# A minibinder on the surface of a TipAS domain

The surface this binder covers is largely helical, with aromatic and aliphatic side chains in the middle and charged ones around the rim. It belongs to a TipAS antibiotic-recognition domain-containing protein from an uncultured Rothia species.

Target sequence: MAPKNEQLSAAEKAEIMGEGFSLAHQQQAQERYGNTADWAEYQRRTATMNSADWQNGKQQAEEVEQALVEAFTRGVKPGDEEANALAERHRASLFFFEVTPAKHAILARGYVADPRFKAHYEKLAIGLAEWLREVIYENARAHGVDPENAAWG

Starting binder, 77 residues in three helices: VSLDDLEFLFQHFMQMLYLFLAEAGEDAADDPDELEEIDRFYRYLLRNLDEFTIEQLFELMEDFFFSIFFRHIERNQ

Modelled complex:
Amino acid sequence: MAPKNEQLSAAEKAEIMGEGFSLAHQQQAQERYGNTADWAEYQRRTATMNSADWQNGKQQAEEVEQALVEAFTRGVKPGDEEANALAERHRASLFFFEVTPAKHAILARGYVADPRFKAHYEKLAIGLAEWLREVIYENARAHGVDPENAAWG
Amino acid sequence: VSLDDLEFLFQHFMQMLYLFLAEAGEDAADDPDELEEIDRFYRYLLRNLDEFTIEQLFELMEDFFFSIFFRHIERNQ
């Protein structure tokens, strides 16, 4: 009984994801490392999601990104009340776990430094990644976090 | 599933990987073999979008990115 292309066995997952993949080792690693509060929150959020929840989350993320582009184009400055509100909307749109202002600042460093993240925001508007980092940094400062020394925990 | 679905999930799982590696004191940007593996996985999903439900795509990405995380941590221990 061969699986259909739309139904994935462990063997099909291994073929797609590469020779190093082992579902059993993956599950054991998750059990060992997955007890953090963030992993618990991730599991709790995803266990209750249906298709409509997914589409709503995607739509919310897209709306935030459009709002960021529009504010950037108007010359909204990092630290402005509007910019801080947009940072909070963007932080909330990070859908699978709770992202604190400190974690949001850590991501913002990545948005500029990591080419995989930067390409996403630069596709929306040239200069958006660096502007967004500063927006997130100023919002973190408003929450009592030093964004350049933000650390996990 | 649409291209927008793929981009949405991929972006969010990339951010999860980045944050969990930062929690472990690791730098997510430093292994060209991992970058190539992630790129190959993305291209496979892109070529086969019509073969997956959103739930299947989520499970594949979860398994993939956690596997990357685990191997990265094990390599740098």

The binder's first helix runs from target W54 and K58 across F95, F96, L107 and F117. Its third helix covers target M17, W39 and Y42, and its second reaches I16 and M17.

Every structure and binding outcome here comes from computation, and none from measurement. Each mutant is made from the running best, initially the starting binder, and compared with it.

## Q15H

Binder Q15 lies against target L107 and F117 and hydrogen-bonds to Y111. What is the expected binding outcome of Q15H?

It is likely comparable to the running best, which stays. Histidine keeps these contacts and also reaches target L94 and F96. Either polar side chain can apparently serve Y111.

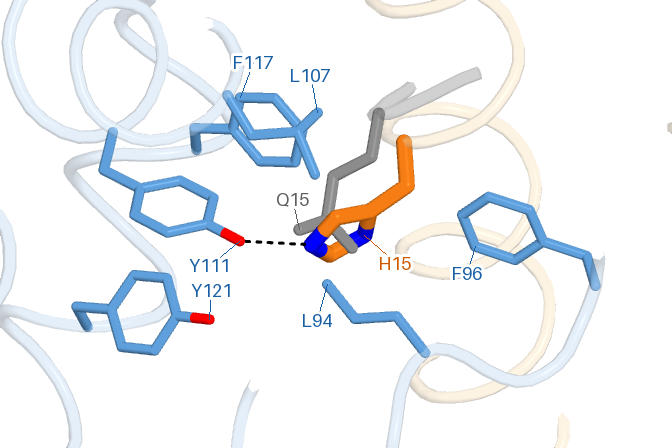
Q15H near target L107, Y111 and F117, with the old side chain gray, the new one orange and target residues blue. Here and below, any dashes link polar atoms that lie close in one sampled model; the text goes by what most predictions agree on, which may be fewer bonds.

## L60Q

Binder L60 touches target L8, K13 and M17. Would swapping in L60Q improve predicted binding?

No, it is a lateral change, and it is not kept. Glutamine makes no lasting contact with this mostly greasy patch, which suggests that the leucine is individually dispensable.

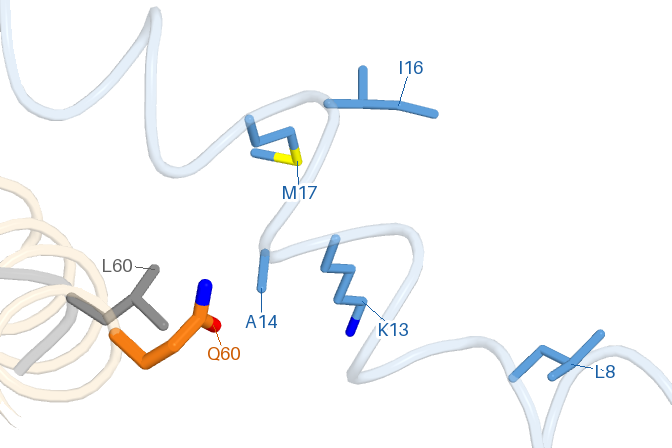
L60Q beside target L8, K13 and M17.

## F66M

Binder F66 rests against target Q26, A29, Q30 and W39. Is the F66M mutant predicted to bind more tightly?

No, just as tightly, so F66 stays. Methionine holds on to target A29 and W39, and a flexible nonpolar chain seems an adequate substitute for the ring.

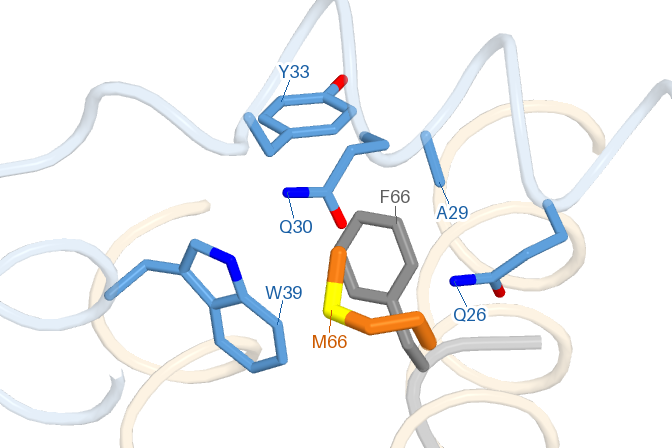
F66M with target Q26, A29, Q30 and W39.

## F58Y

Binder F58 sits among target T46, W54 and F96. Is F58Y a predicted upgrade?

No, it is a sideways move and is set aside. Tyrosine keeps target W54 and hydrogen-bonds to Y42, but leaves T46 and F96. The new bond may offset the lost packing.

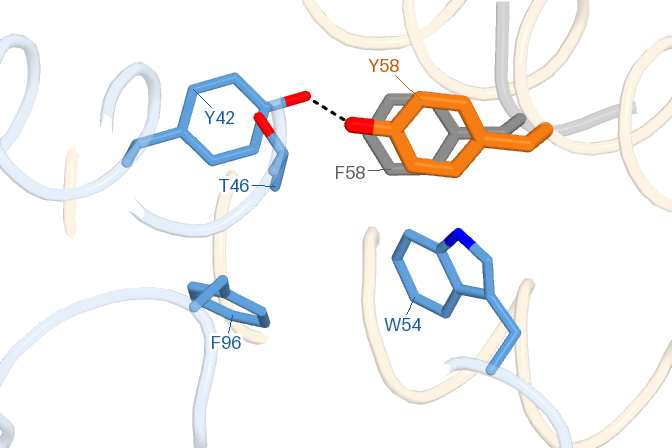
F58Y among target Y42, T46, W54 and F96.

## F66Y

F66Y adds a hydroxyl to the binder ring that meets target Q26, A29, Q30 and W39. Is it likely to gain or lose affinity?

Likely neither, and the running best stands. Tyrosine retains target Q26 and W39, trading its other contacts for a hydrogen bond to Q43. This partly polar site appears to accept several large side chains.

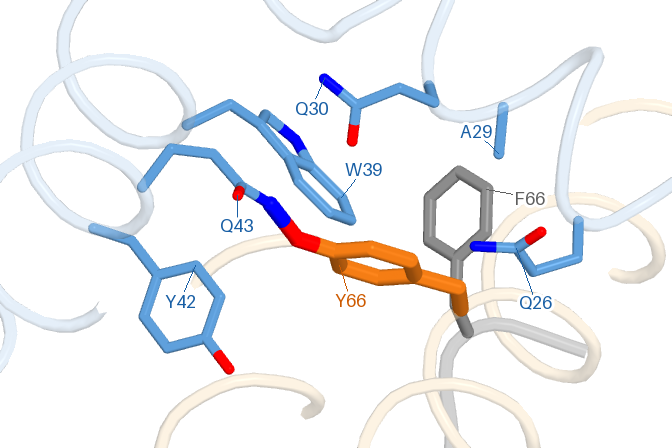
F66Y near target Q26, W39 and Q43.

## F41Q

Binder F41, on the second helix, covers target I16 and M17. How is F41Q expected to compare with the running best?

It is likely comparable, and is not adopted. Glutamine only grazes the same residues, so the ring's hydrophobic contact probably contributes little.

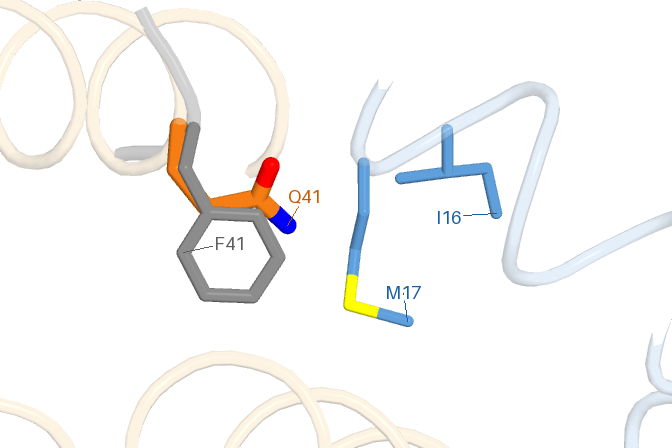
F41Q opposite target I16 and M17.

## E7N

Binder E7, on the first helix, just brushes target K123. Would trading the running best for E7N improve the modelled binding?

No, the change is lateral and goes no further. Asparagine has no consistent partner on the target, and the negative charge was probably too loosely paired to matter.

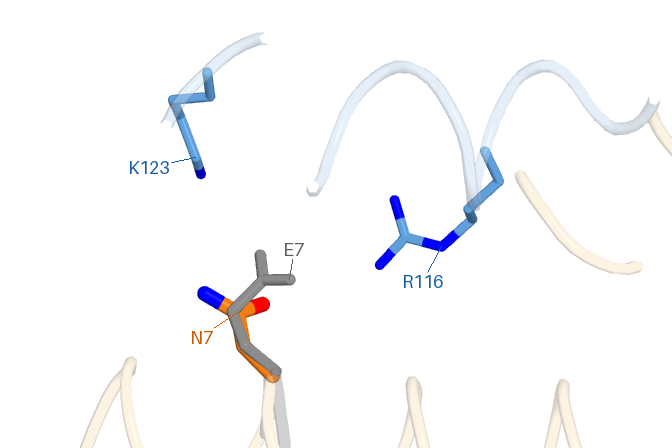
E7N with target R116 and K123.

## E74K

Binder E74, near the end of the third helix, makes only glancing contact with target Y33. Does E74K bind more tightly in the predictions?

No, about as tightly, and E74 remains. Lysine finds no stable contact, so this edge of the interface seems indifferent to the charge reversal.

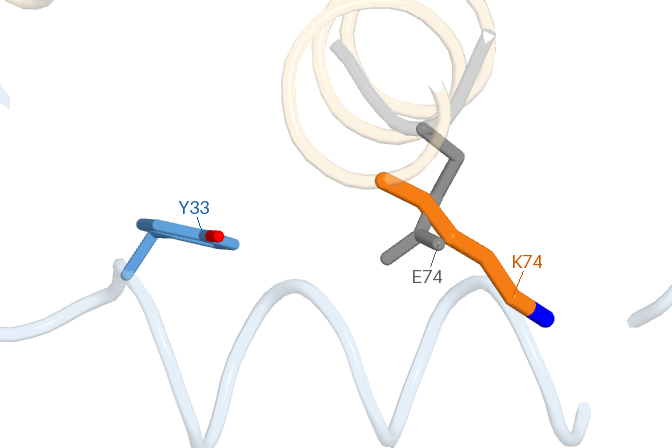
E74K near target Y33.

## A29G/D63E/S67E

Binder A29, in a loop, grazes target R116. Binder D63 forms a salt bridge with target K13 and touches M17 and F21, while binder S67 has a backbone hydrogen bond with target Q26. Is A29G/D63E/S67E an expected upgrade?

No, it is a sideways move, and none of it is kept. Binder G29 loses touch with the target, E63 preserves the salt bridge, and E67 meets target F21 and hydrogen-bonds to H25. The longer acids seem to exchange one workable polar arrangement for another.

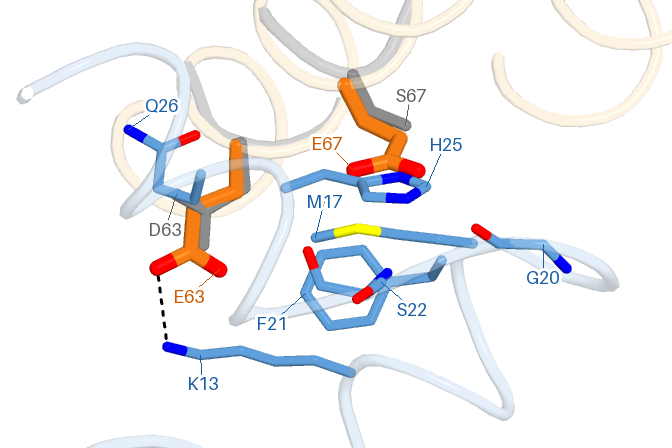
D63E and S67E with target K13, M17, F21, H25 and Q26.

## L9A/F20E/E51P

Binder L9 touches target W54, binder F20 lies against target D38 and W39, and binder E51 has no regular partner. Is L9A/F20E/E51P likely to gain or lose affinity?

Affinity probably holds, and the running best is unchanged. Binder A9 and P51 make no lasting contact, and E20 puts a negative charge near target D38. A new salt bridge from binder D39 to target R116 might compensate, but the contacts do not clearly explain the tolerance.

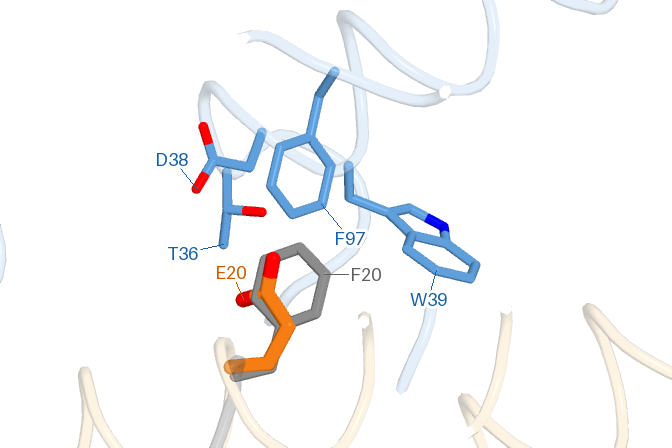
F20E near target D38 and W39.

## F8N

Binder F8, early in the first helix, contacts target W54, K58, A61 and F95. What binding outcome is expected for F8N?

Binding is likely improved, and this mutant becomes the running best. Asparagine keeps only target W54 and K58, but binder D4 gains a salt bridge with K58 and binder D5 a hydrogen bond to W54. In this setting, a smaller polar residue may let the helix's acidic tip settle against the charged rim.

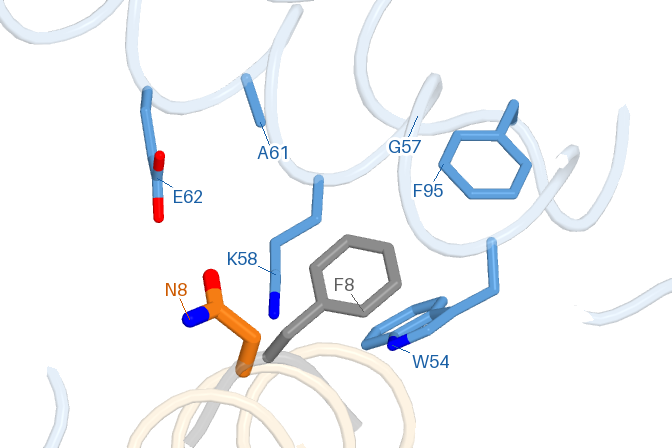
F8N with target W54, K58, A61 and F95.

## H12F

In the running best, binder H12 sits against target W54, F95 and F96. Would swapping in H12F improve predicted binding?

Yes, it is an improvement, and it is carried forward with F8N. Phenylalanine keeps those aromatic neighbours and adds target L94. A fully nonpolar ring probably suits this pocket better than histidine, whose nitrogens are costly to bury without hydrogen-bond partners.

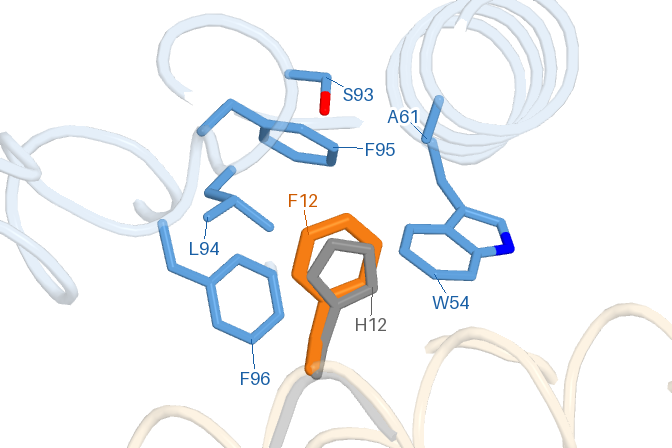
H12F among target W54, L94, F95 and F96.

## Q11R/A29L/L35N

Binder Q11 touches target F117 and H120, binder A29 now has no consistent contact, and binder L35 leans on target R116. Is Q11R/A29L/L35N predicted to bind more tightly than the running best?

Yes, more tightly, and all three mutations are carried forward. Binder R11 keeps both neighbours and hydrogen-bonds to target H120, while binder N35 hydrogen-bonds to target R116 and binder L29 skims it. Binder Y18 gains a hydrogen bond to target D114 while leaving I106 and L107. Better polar pairing along this rim is a plausible cause, though no single mutation can take the credit.

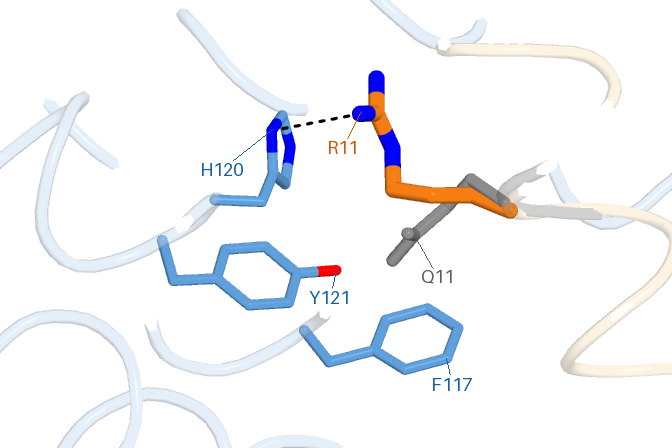
Q11R beside target F117 and H120.

## I54F

Binder I54, at the start of the third helix, fits against target M1, S51 and W54. Is I54F a predicted upgrade?

No, it is a large downgrade, and I54 stays. Phenylalanine retains only target W54, and binder D5 loses both its hydrogen bond to that tryptophan and its salt bridge with target K58. The ring may be too bulky for this corner, unsettling the neighbouring first helix.

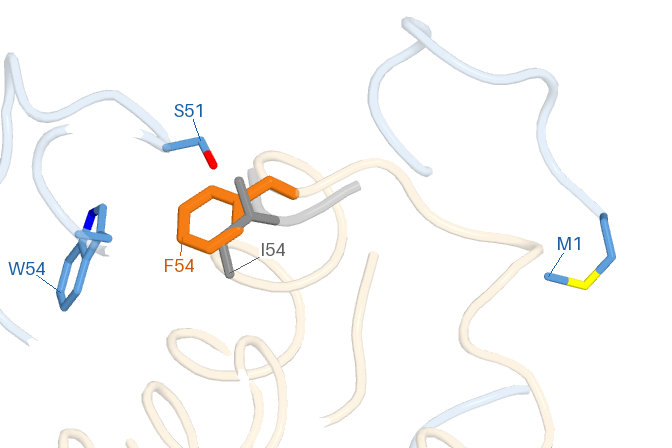
I54F with target M1, S51 and W54.

## F41Y/E62L/F66Y

Binder F41 touches target M17, binder E62 hydrogen-bonds to target Y42, and binder F66 now rests on target W39 and Y42. Is F41Y/E62L/F66Y likely to gain or lose affinity?

It is likely to lose a great deal, and it is discarded. Binder Y41 still meets target M17, and binder Y66 contacts target Q26 and W39. Binder L62 stays beside target Y42 but cannot hydrogen-bond to it. That lost bond is a reasonable suspect, since F66Y alone was neutral earlier, but E62L is never tested by itself.

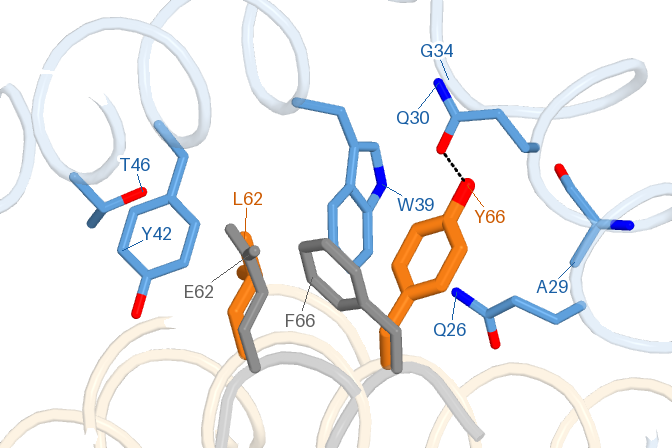
E62L and F66Y near target Q26, W39 and Y42.

## E51D

Binder E51, at the end of the second helix, makes no sustained contact with the target. How is E51D expected to fare?

It is likely comparable to the running best, which stays. Aspartate also stays clear of the target, so shortening this acid presumably matters little.

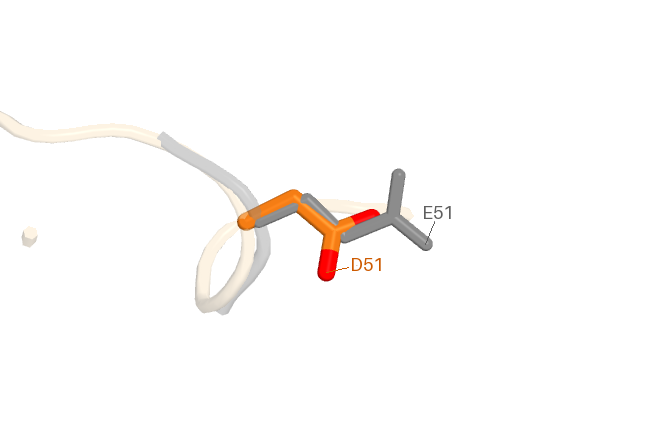
E51D, with no target residue close enough to be drawn.

## M14L

Binder M14, on the first helix, lies against target F117. Would replacing the running best with M14L improve the computed binding?

No, it is a lateral change and is dropped. Leucine keeps target F117 and also touches R116. Either medium-sized nonpolar side chain seems able to cover the ring.

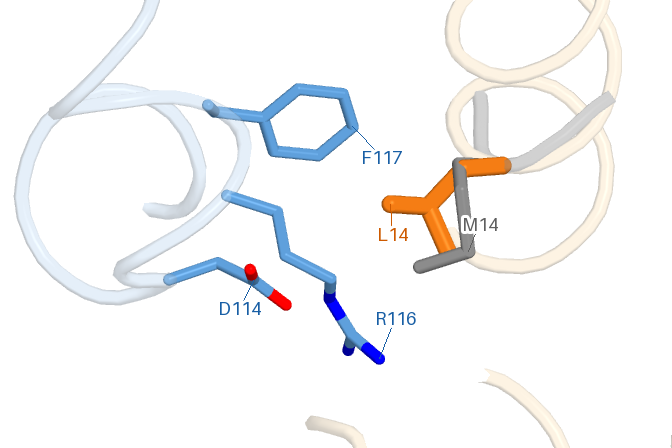
M14L next to target R116 and F117.

## T53S

Binder T53, in the loop before the third helix, has no settled target partner. Is T53S expected to bind more tightly?

No, just as tightly, so T53 stays. Serine hydrogen-bonds to target E6, but such a peripheral bond probably gains little over bonding with water.

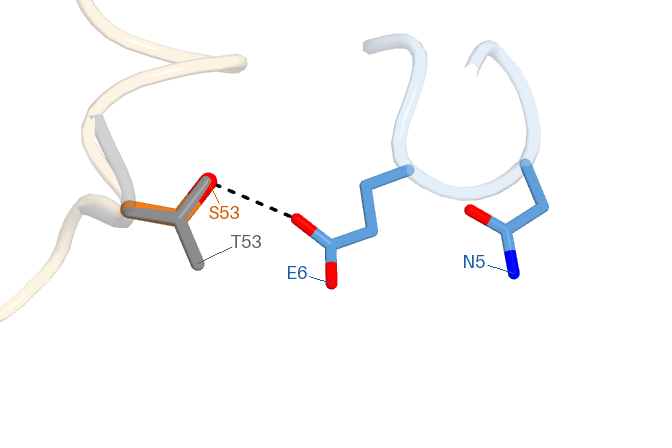
T53S near target N5 and E6.

## N8F/A28L/I73V

Binder N8 touches target W54 and K58 and now hydrogen-bonds to target E62. Binder A28 has no regular contact, and binder I73 brushes target Y33. Is N8F/A28L/I73V a predicted upgrade?

No, it is a sideways move, and the running best stands. Binder F8 contacts target W54, G57, K58 and F95, while binder L28 and V73 only graze target R116 and Y33, respectively. The bonds that binder D4 and D5 gained with F8N disappear without an evident penalty. Asparagine's earlier advantage may therefore depend on its surroundings, or the accompanying mutations may compensate.

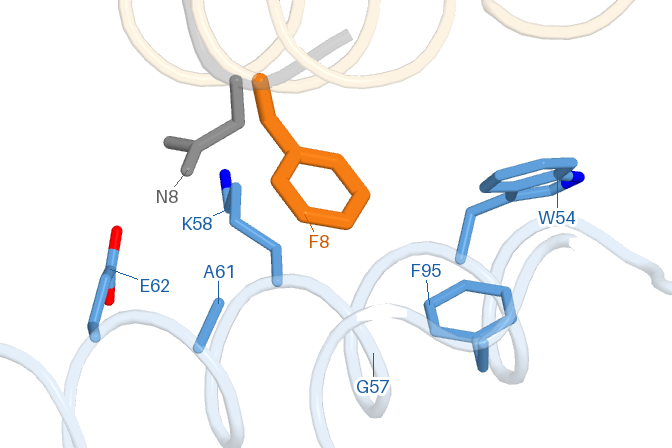
N8F with target W54, K58, E62 and F95.

## The best design and what the target wants

The overall best carries F8N/Q11R/H12F/A29L/L35N. It is predicted to bind far better than the starting design, and its modelled interface is confident.

Final sequence: VSLDDLENLFRFFMQMLYLFLAEAGEDALDDPDENEEIDRFYRYLLRNLDEFTIEQLFELMEDFFFSIFFRHIERNQ

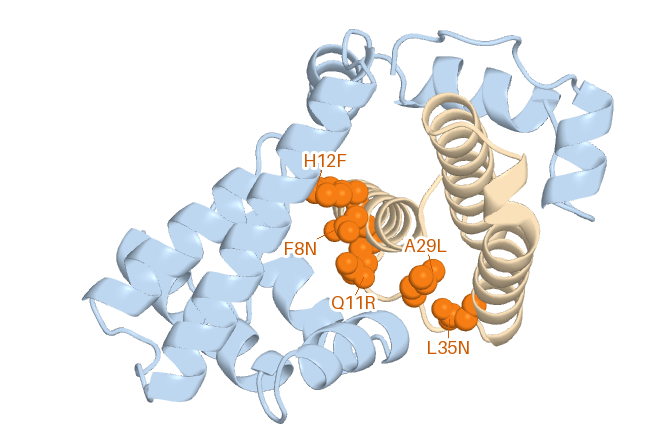
The whole final complex, with the target pale blue, the binder pale orange and the side chains that differ from the start as orange spheres.

The predictions favor a nonpolar center with well-paired polar edges. Binder position 12 does better with phenylalanine than histidine against target W54, L94, F95 and F96. Nearby, binder position 14 accepts methionine or leucine, and position 15 accepts glutamine or histidine to bond with target Y111. Binder L19 also covers target F97 and L107, though it is never varied.

At one rim, the predictions favor binder D4 and D5 pairing with target K58, with asparagine at binder position 8 helping in at least one setting. At the other, they favor binder R11, L29 and N35 as a set, facing target H120 and R116.

On the third helix, they favor compact isoleucine at binder position 54 and, less certainly, a glutamate at binder position 62 that hydrogen-bonds to target Y42. Binder positions 58 and 66 tolerate other large side chains, and peripheral changes at 7, 51, 53 and 74 offer no predicted gain. The changes to avoid are a bulky ring at binder position 54 and the F41Y/E62L/F66Y combination.